The binder covers a mostly helical surface of a DUF2612 domain-containing protein from Bacteroidales, where acidic side chains and neighboring loops border a hydrophobic patch. The starting design is a three-helix minibinder of 67 residues.

Target sequence: MKDSEFYDSFEHILEDGLIKVCRGAGLVGDTLLRSDDIDGKWDDYIKDYVADAVENFNQYPEAAISWAGFLGIGVAHWWDANWQGHRNDSYSSFYGSRGWDDMDEHVLRDLLGLKLDGKEAKRISDTMLSCALATLGLLRHEGIETQTERGFFVLTRSYSVLYRIGAGIELQRLGYKAVPIQIRK

Starting binder sequence: MTIKELKKEYRRLKRKLVKMLESGEDSEKDIYEVAMQIIVVFEELKKVFPGGNDPKSMFELLQSDAD

Computed backbone of the complex, before any changes:
């Protein structure tokens, strides 16, 4: 069995589990809302995200996993608000004043307009933390150590799942229904 | 290594990792080894740079082309 089949299986199991976490928090429905435009931006961003995650993972493993979700929220925000103006935004446009370190605050406060200590921002952040903890729990259950070759690539798949989760959360917050391919304008 | 030398090596390794992930032609072992080298250089830079414990100072240092 090729390693790609293992990574694909892990990604599928993880996504199903994280949808349940987010549904329990009231942030997604039975299925995850998706947009091909939003999903396509991950192909542009994944390599830069992974490069940031590498240096931050040892000290901030939950943030390294869950910040990909905030990136997804940010892309979904621009997809809804002004895709034509933002579809070519660079990855670094989502940085806060401290770069990757405060990407979550930048997205929640500056893009979504939420108070960081407000109930809605806390629900999103707490759910992203729960998703990161569940991801680490699945790694432990599968016997995958994060500071290994296999762990690195499993984590890369985990970032992809978190990105899609974050995008789906924002699409639902915005009131979208199950319309898989739609450019609002 | 000096701060200037560490910044140069950090940027080189980050670009290398991005290129390797983009191309998909490198072995998983080789990609992981570059990732580990980034961690080593980054931790050394945090150690020798006076602002190494401050995320904003580190971000500004690594964003700047100046020493």

All structures and outcomes here are computed predictions of the interface, not measurements. Substitutions are always in the binder, and each design is built on and compared with the current lead, initially the starting sequence.

## Design 1: Y32N

If Y32N is engineered into this binder, the target is predicted to find it a far looser partner. On helix 2, Y32 lies against target T148, E149 and F152 and hydrogen-bonds to the backbone of Q147 and T148. With asparagine, the binder cannot be placed reliably, which suggests that the large ring helps seat it. Y32 stays.

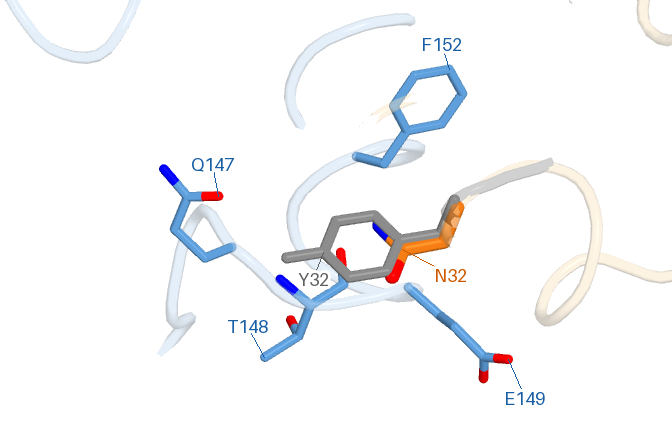
Y32N beside target Q147, T148, E149 and F152, with the old side chain gray, the new one orange and target residues blue. Dashes in these pictures mark polar contacts in a single prediction; the discussion ignores those that don't recur across predictions.

## Design 2: K46Q

Taken on its own, K46Q appears to favor binding in the model. Both side chains at this helix 2 position hydrogen-bond to target Q59, so the contacts do not explain the gain. This design becomes the current lead.

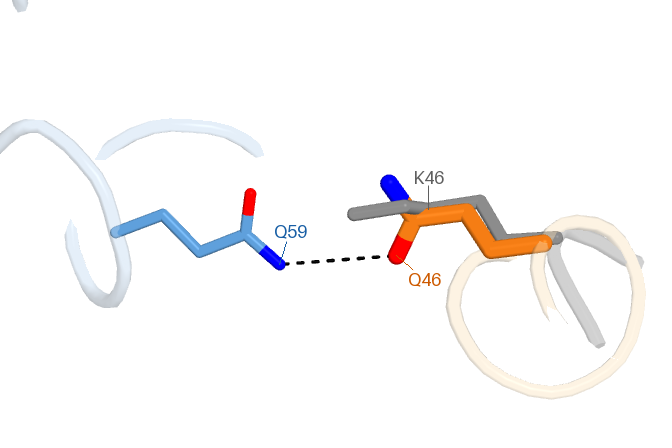
K46Q beside target Q59.

## Design 3: F42N and K56Y

In the F42N/K56Y variant, the binder's predicted hold on the target is weaker. F42 on helix 2 rests against target E55, which asparagine only grazes. On helix 3, tyrosine keeps lysine's contact with target R98, but binder P55 and F59 lose target D101 and S97, respectively. Either substitution could be responsible, and neither is kept.

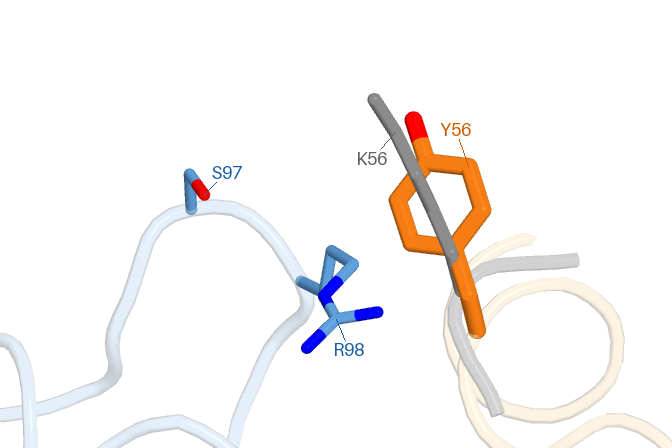
K56Y beside target S97 and R98.

## Design 4: Q46K and A66D

All told, the Q46K/A66D variant is predicted to bind more weakly. Position 46 retains its hydrogen bond to target Q59, while loop position 66 makes no lasting contact before or after. The result fits a reversal of design 2, although A66D may contribute. Both are dropped.

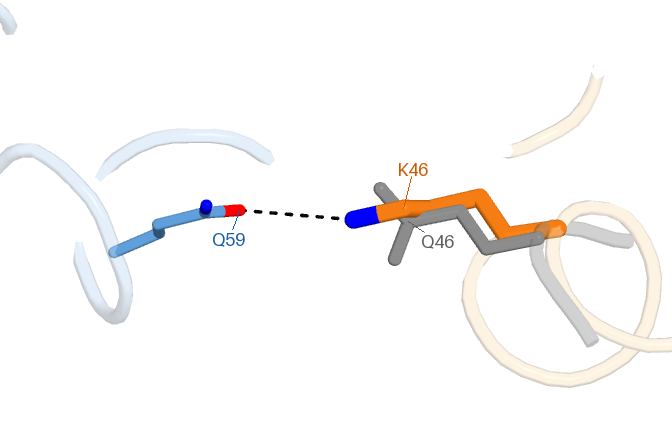
Q46K beside target Q59.

## Design 5: L21H

With L21H built in, the binder is expected to be a much looser partner. L21 on helix 1 nestles against target K47 and V50, whereas the histidine variant has no dependable binding position. A polar ring probably suits these hydrocarbon surfaces poorly. L21 stays.

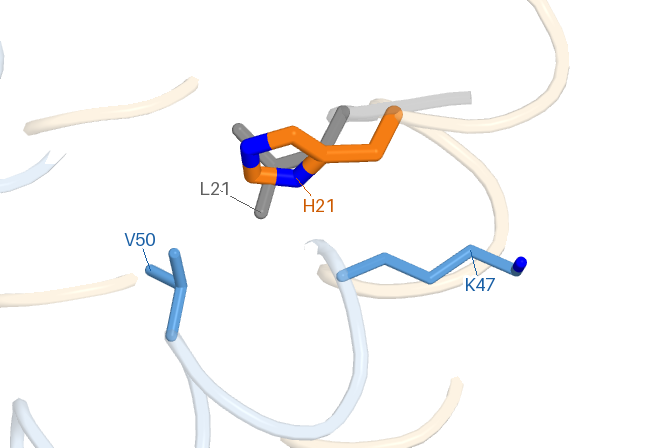
L21H beside target K47 and V50.

## Design 6: K14R

By itself, K14R appears roughly binding-neutral in the model. K14 on helix 1 forms salt bridges with target D52 and E55 and hydrogen-bonds to the A51 backbone. Arginine still touches A51, but pairs with target D48 and D52 and bonds to the D48 backbone. This looks like an even trade, and the current lead is unchanged.

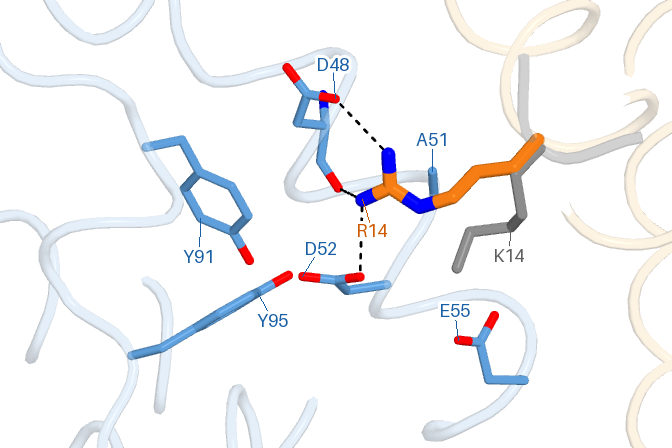
K14R among target D48, A51, D52, E55, Y91 and Y95.

## Design 7: I38T

In the I38T variant, the modelled hold on the target is about the same. The smaller, more polar threonine gives up isoleucine's contact with target V54, as does its helix 2 neighbor A35. These contacts seem dispensable, perhaps because binder I39 still covers V54. The current lead keeps I38.

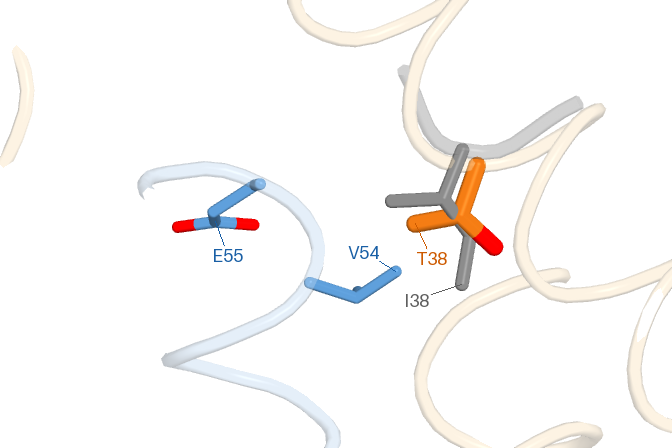
I38T beside target V54 and E55.

## Design 8: K47R and F49H

Overall, the K47R/F49H variant is predicted to bind more strongly. Neither binder position, 47 on helix 2 or 49 in the following loop, makes steady contact with the target before or after, so the gain is unexplained. Both substitutions enter the current lead.

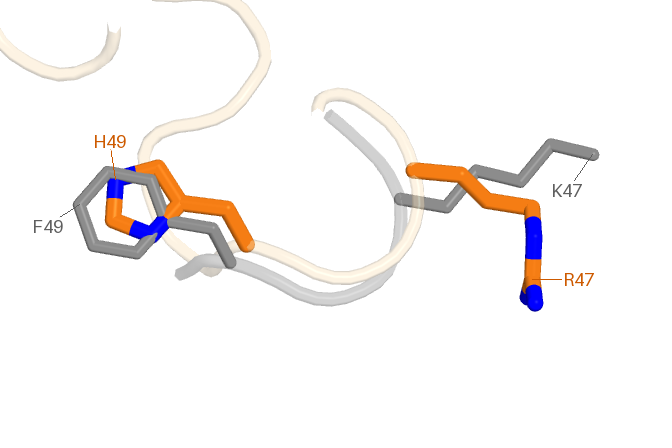
Binder K47R and F49H, with no target residue near enough to draw.

## Design 9: R11K and K14R

If R11K and K14R are introduced together, the target is expected to find the binder a tighter partner. Position 11 on helix 1 has no consistent target contact with either residue. Position 14 stays against target A51 and exchanges salt bridges to D52 and E55 for ones to D48 and D52. K14R alone was neutral in an earlier lead, so the gain may reflect R11K, the combination or the changed background. Both are carried forward.

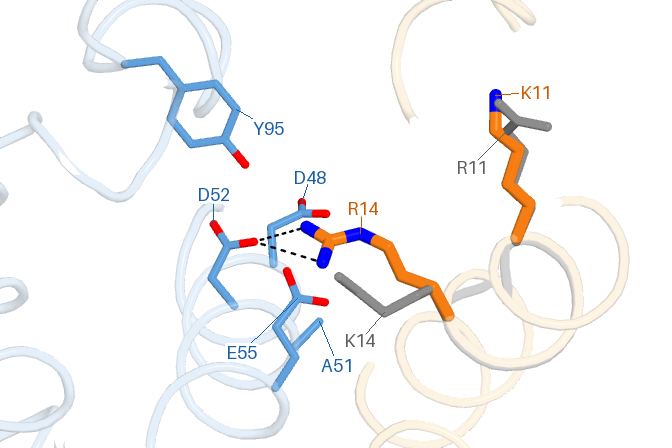
K14R and R11K with target D48, A51, D52, E55 and Y95.

## Design 10: Y32N

As a single substitution in the updated lead, Y32N is predicted to disfavor binding strongly. Of tyrosine's contacts with target Q147, T148, E149 and F152, asparagine keeps only E149. Binder R14 also loses its salt bridge to target D48, and the binder's K29 backbone its hydrogen bond to E149. Removing the ring seems to have effects beyond its own site, and Y32 stays.

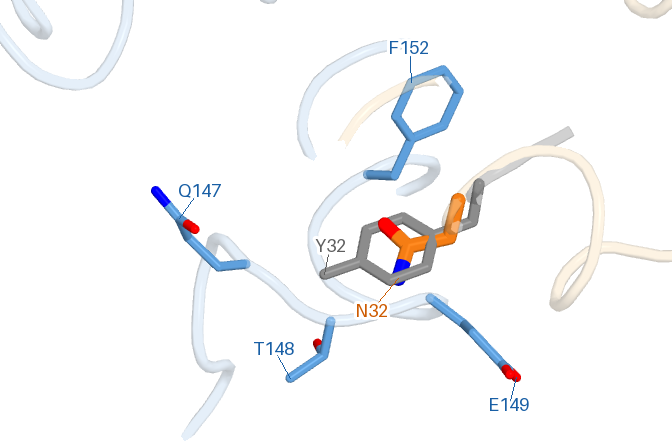
Y32N beside target Q147, T148, E149 and F152.

## Design 11: Y32S

In the Y32S variant, the computed hold on the target is far weaker. Serine likewise touches only target E149, and binder R14 and K29 lose the same interactions as in design 10. A hydroxyl on a short side chain apparently cannot replace tyrosine's reach and broad face. The substitution is dropped.

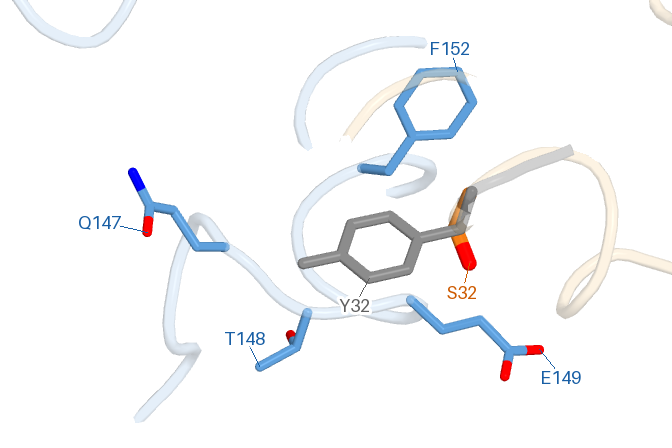
Y32S beside target Q147, T148, E149 and F152.

## Design 12: Y10R

All told, the Y10R variant is predicted to bind more strongly. On helix 1, tyrosine's packing and hydrogen bond with target E55 give way to a salt bridge. Binder R14 also adjusts, losing target D48 while gaining packing against E55 and a hydrogen bond to the A51 backbone. Extra positive charge plausibly suits this acidic stretch. This design becomes the current lead.

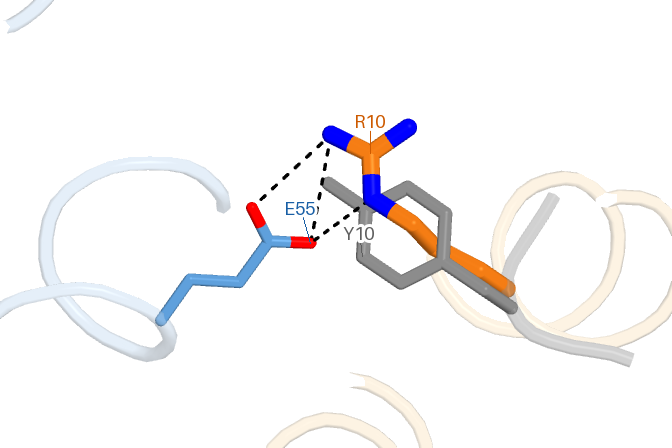
Y10R beside target E55.

## Design 13: K29N and Q46T

With K29N and Q46T engineered into helix 2, the binder is expected to be an essentially unchanged partner. Asparagine only brushes target E149, where lysine rested, and threonine lacks glutamine's hydrogen bond to target Q59. Binder E28 trades target Y7 for packing against E149, and binder R10 settles against target E55. The lost contacts may be minor, or offset by the new ones. Neither substitution is kept.

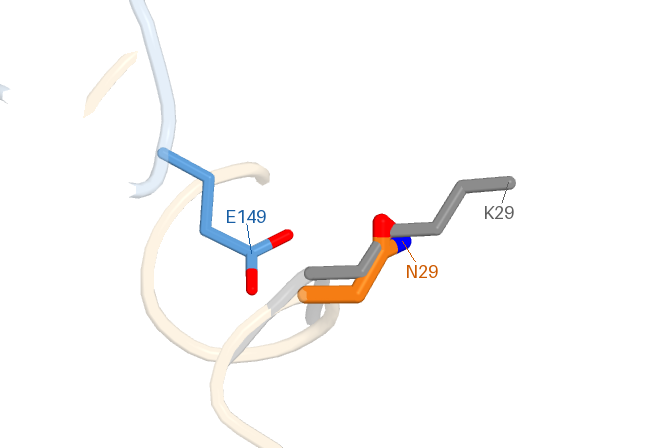
K29N beside target E149.

## Design 14: F42N and K56H

Taken together, F42N and K56H appear to disfavor binding strongly in the model. Position 42 swaps packing against target E55 for a hydrogen bond to its backbone, and position 56 moves from target R98 to Y60. The whole binder shifts: its P55 and S57 find new contacts, but its R10 loses the E55 salt bridge and its R14 the bond to target A51. F42N is common to this design and design 3, which makes it suspect, though it is never tested alone. Both are dropped.

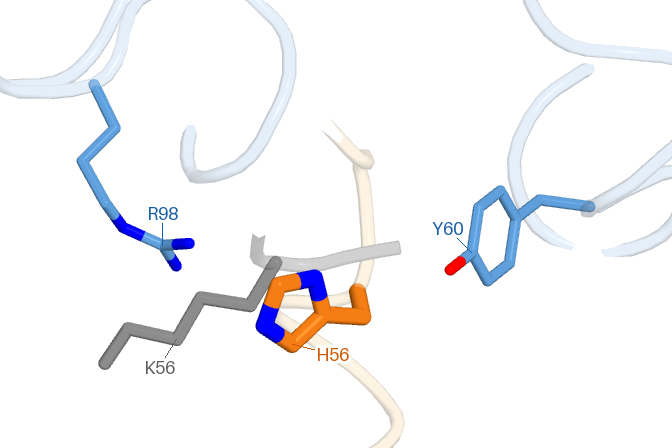
K56H beside target Y60 and R98, with the old binder superimposed on the new pose.

## Design 15: R10L and R14E

In the R10L/R14E variant, the predicted hold on the target is far weaker. The arginines supply salt bridges to target D52 and E55, and the variant finds no reliable placement. Leucine removes one positive charge and glutamate reverses the other, probably turning attraction into repulsion, though their shares cannot be separated. Both arginines stay.

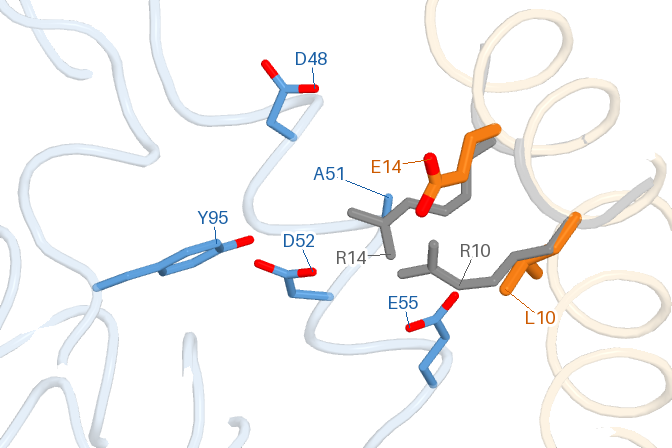
R14E and R10L with target D48, A51, D52, E55 and Y95, the variant superimposed on the earlier design's pose.

## Design 16: Y32F

On balance, the Y32F variant is predicted to bind about as well as the current lead. Phenylalanine loses the hydrogen bonds to the target backbone but lies against Q147, T148, E149 and F152. Set beside asparagine and serine, this suggests that the ring matters much more than the hydroxyl. The current lead keeps Y32.

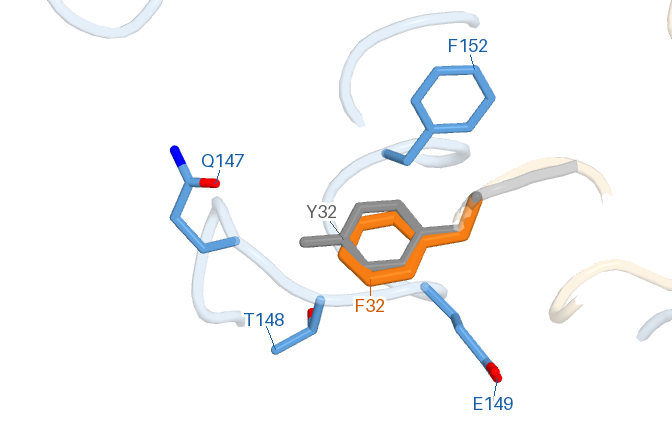
Y32F beside target Q147, T148, E149 and F152.

## Design 17: R14P and E43Q

If R14P and E43Q are introduced, the target is predicted to find the binder a far looser partner. Proline scarcely reaches target A51 and loses arginine's backbone hydrogen bond there, along with the salt bridges to D52 and E55. It may also distort helix 1. On helix 2, E43Q loses a hydrogen bond to target N58, while binder E28 and K29 lose contact with target Y7 and E149, respectively. Proline is the likelier cause on chemical grounds, but neither substitution is isolated, and neither is kept.

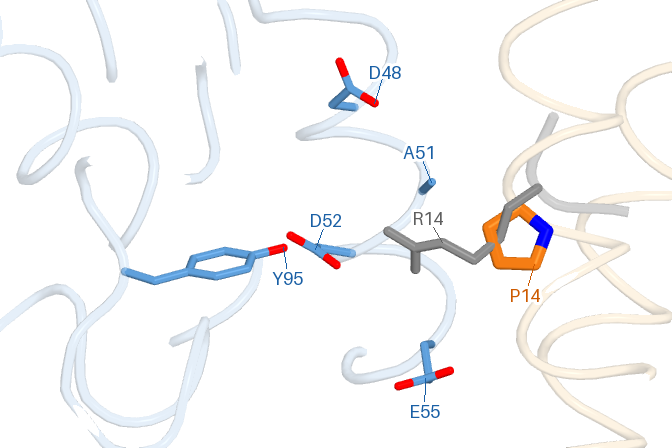
R14P among target D48, A51, D52, E55 and Y95.

## The final design and what the predictions favor

The best design overall is design 12, which carries Y10R, R11K, K14R, K46Q, K47R and F49H. It is predicted to bind far better than the start, and its interface is modelled with confidence.

Final binder sequence: MTIKELKKERKRLRRKLVKMLESGEDSEKDIYEVAMQIIVVFEELQRVHPGGNDPKSMFELLQSDAD

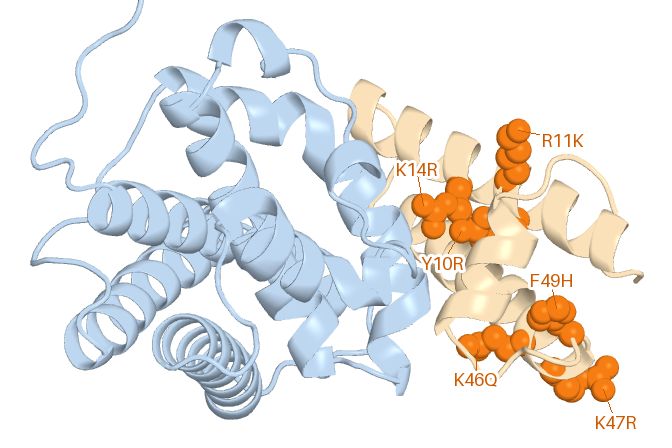
The final complex, with the target pale blue, the binder pale orange and side chains that differ from the start as orange spheres.

The predictions favor an aromatic ring at binder position 32, either tyrosine or phenylalanine, against target Q147 to E149 and F152. They also favor leucine at 21 against target K47 and V50. Facing target D52 and E55, they prefer positive charge: arginine at binder position 10, and arginine or lysine at 14.

Glutamine is preferred to lysine at binder position 46, although its hydrogen bond may be dispensable, and position 38 tolerates threonine. The pairs K47R/F49H and R11K/K14R improve predicted binding for reasons the contacts leave open. Binder F42 and K56, against target E55 and R98, are best retained, since both attempts to replace them together weaken predicted binding.

Above all, the predictions argue against small polar residues at binder position 32, histidine at 21, and combinations that strip positive charge from 10 and 14 or put proline at 14.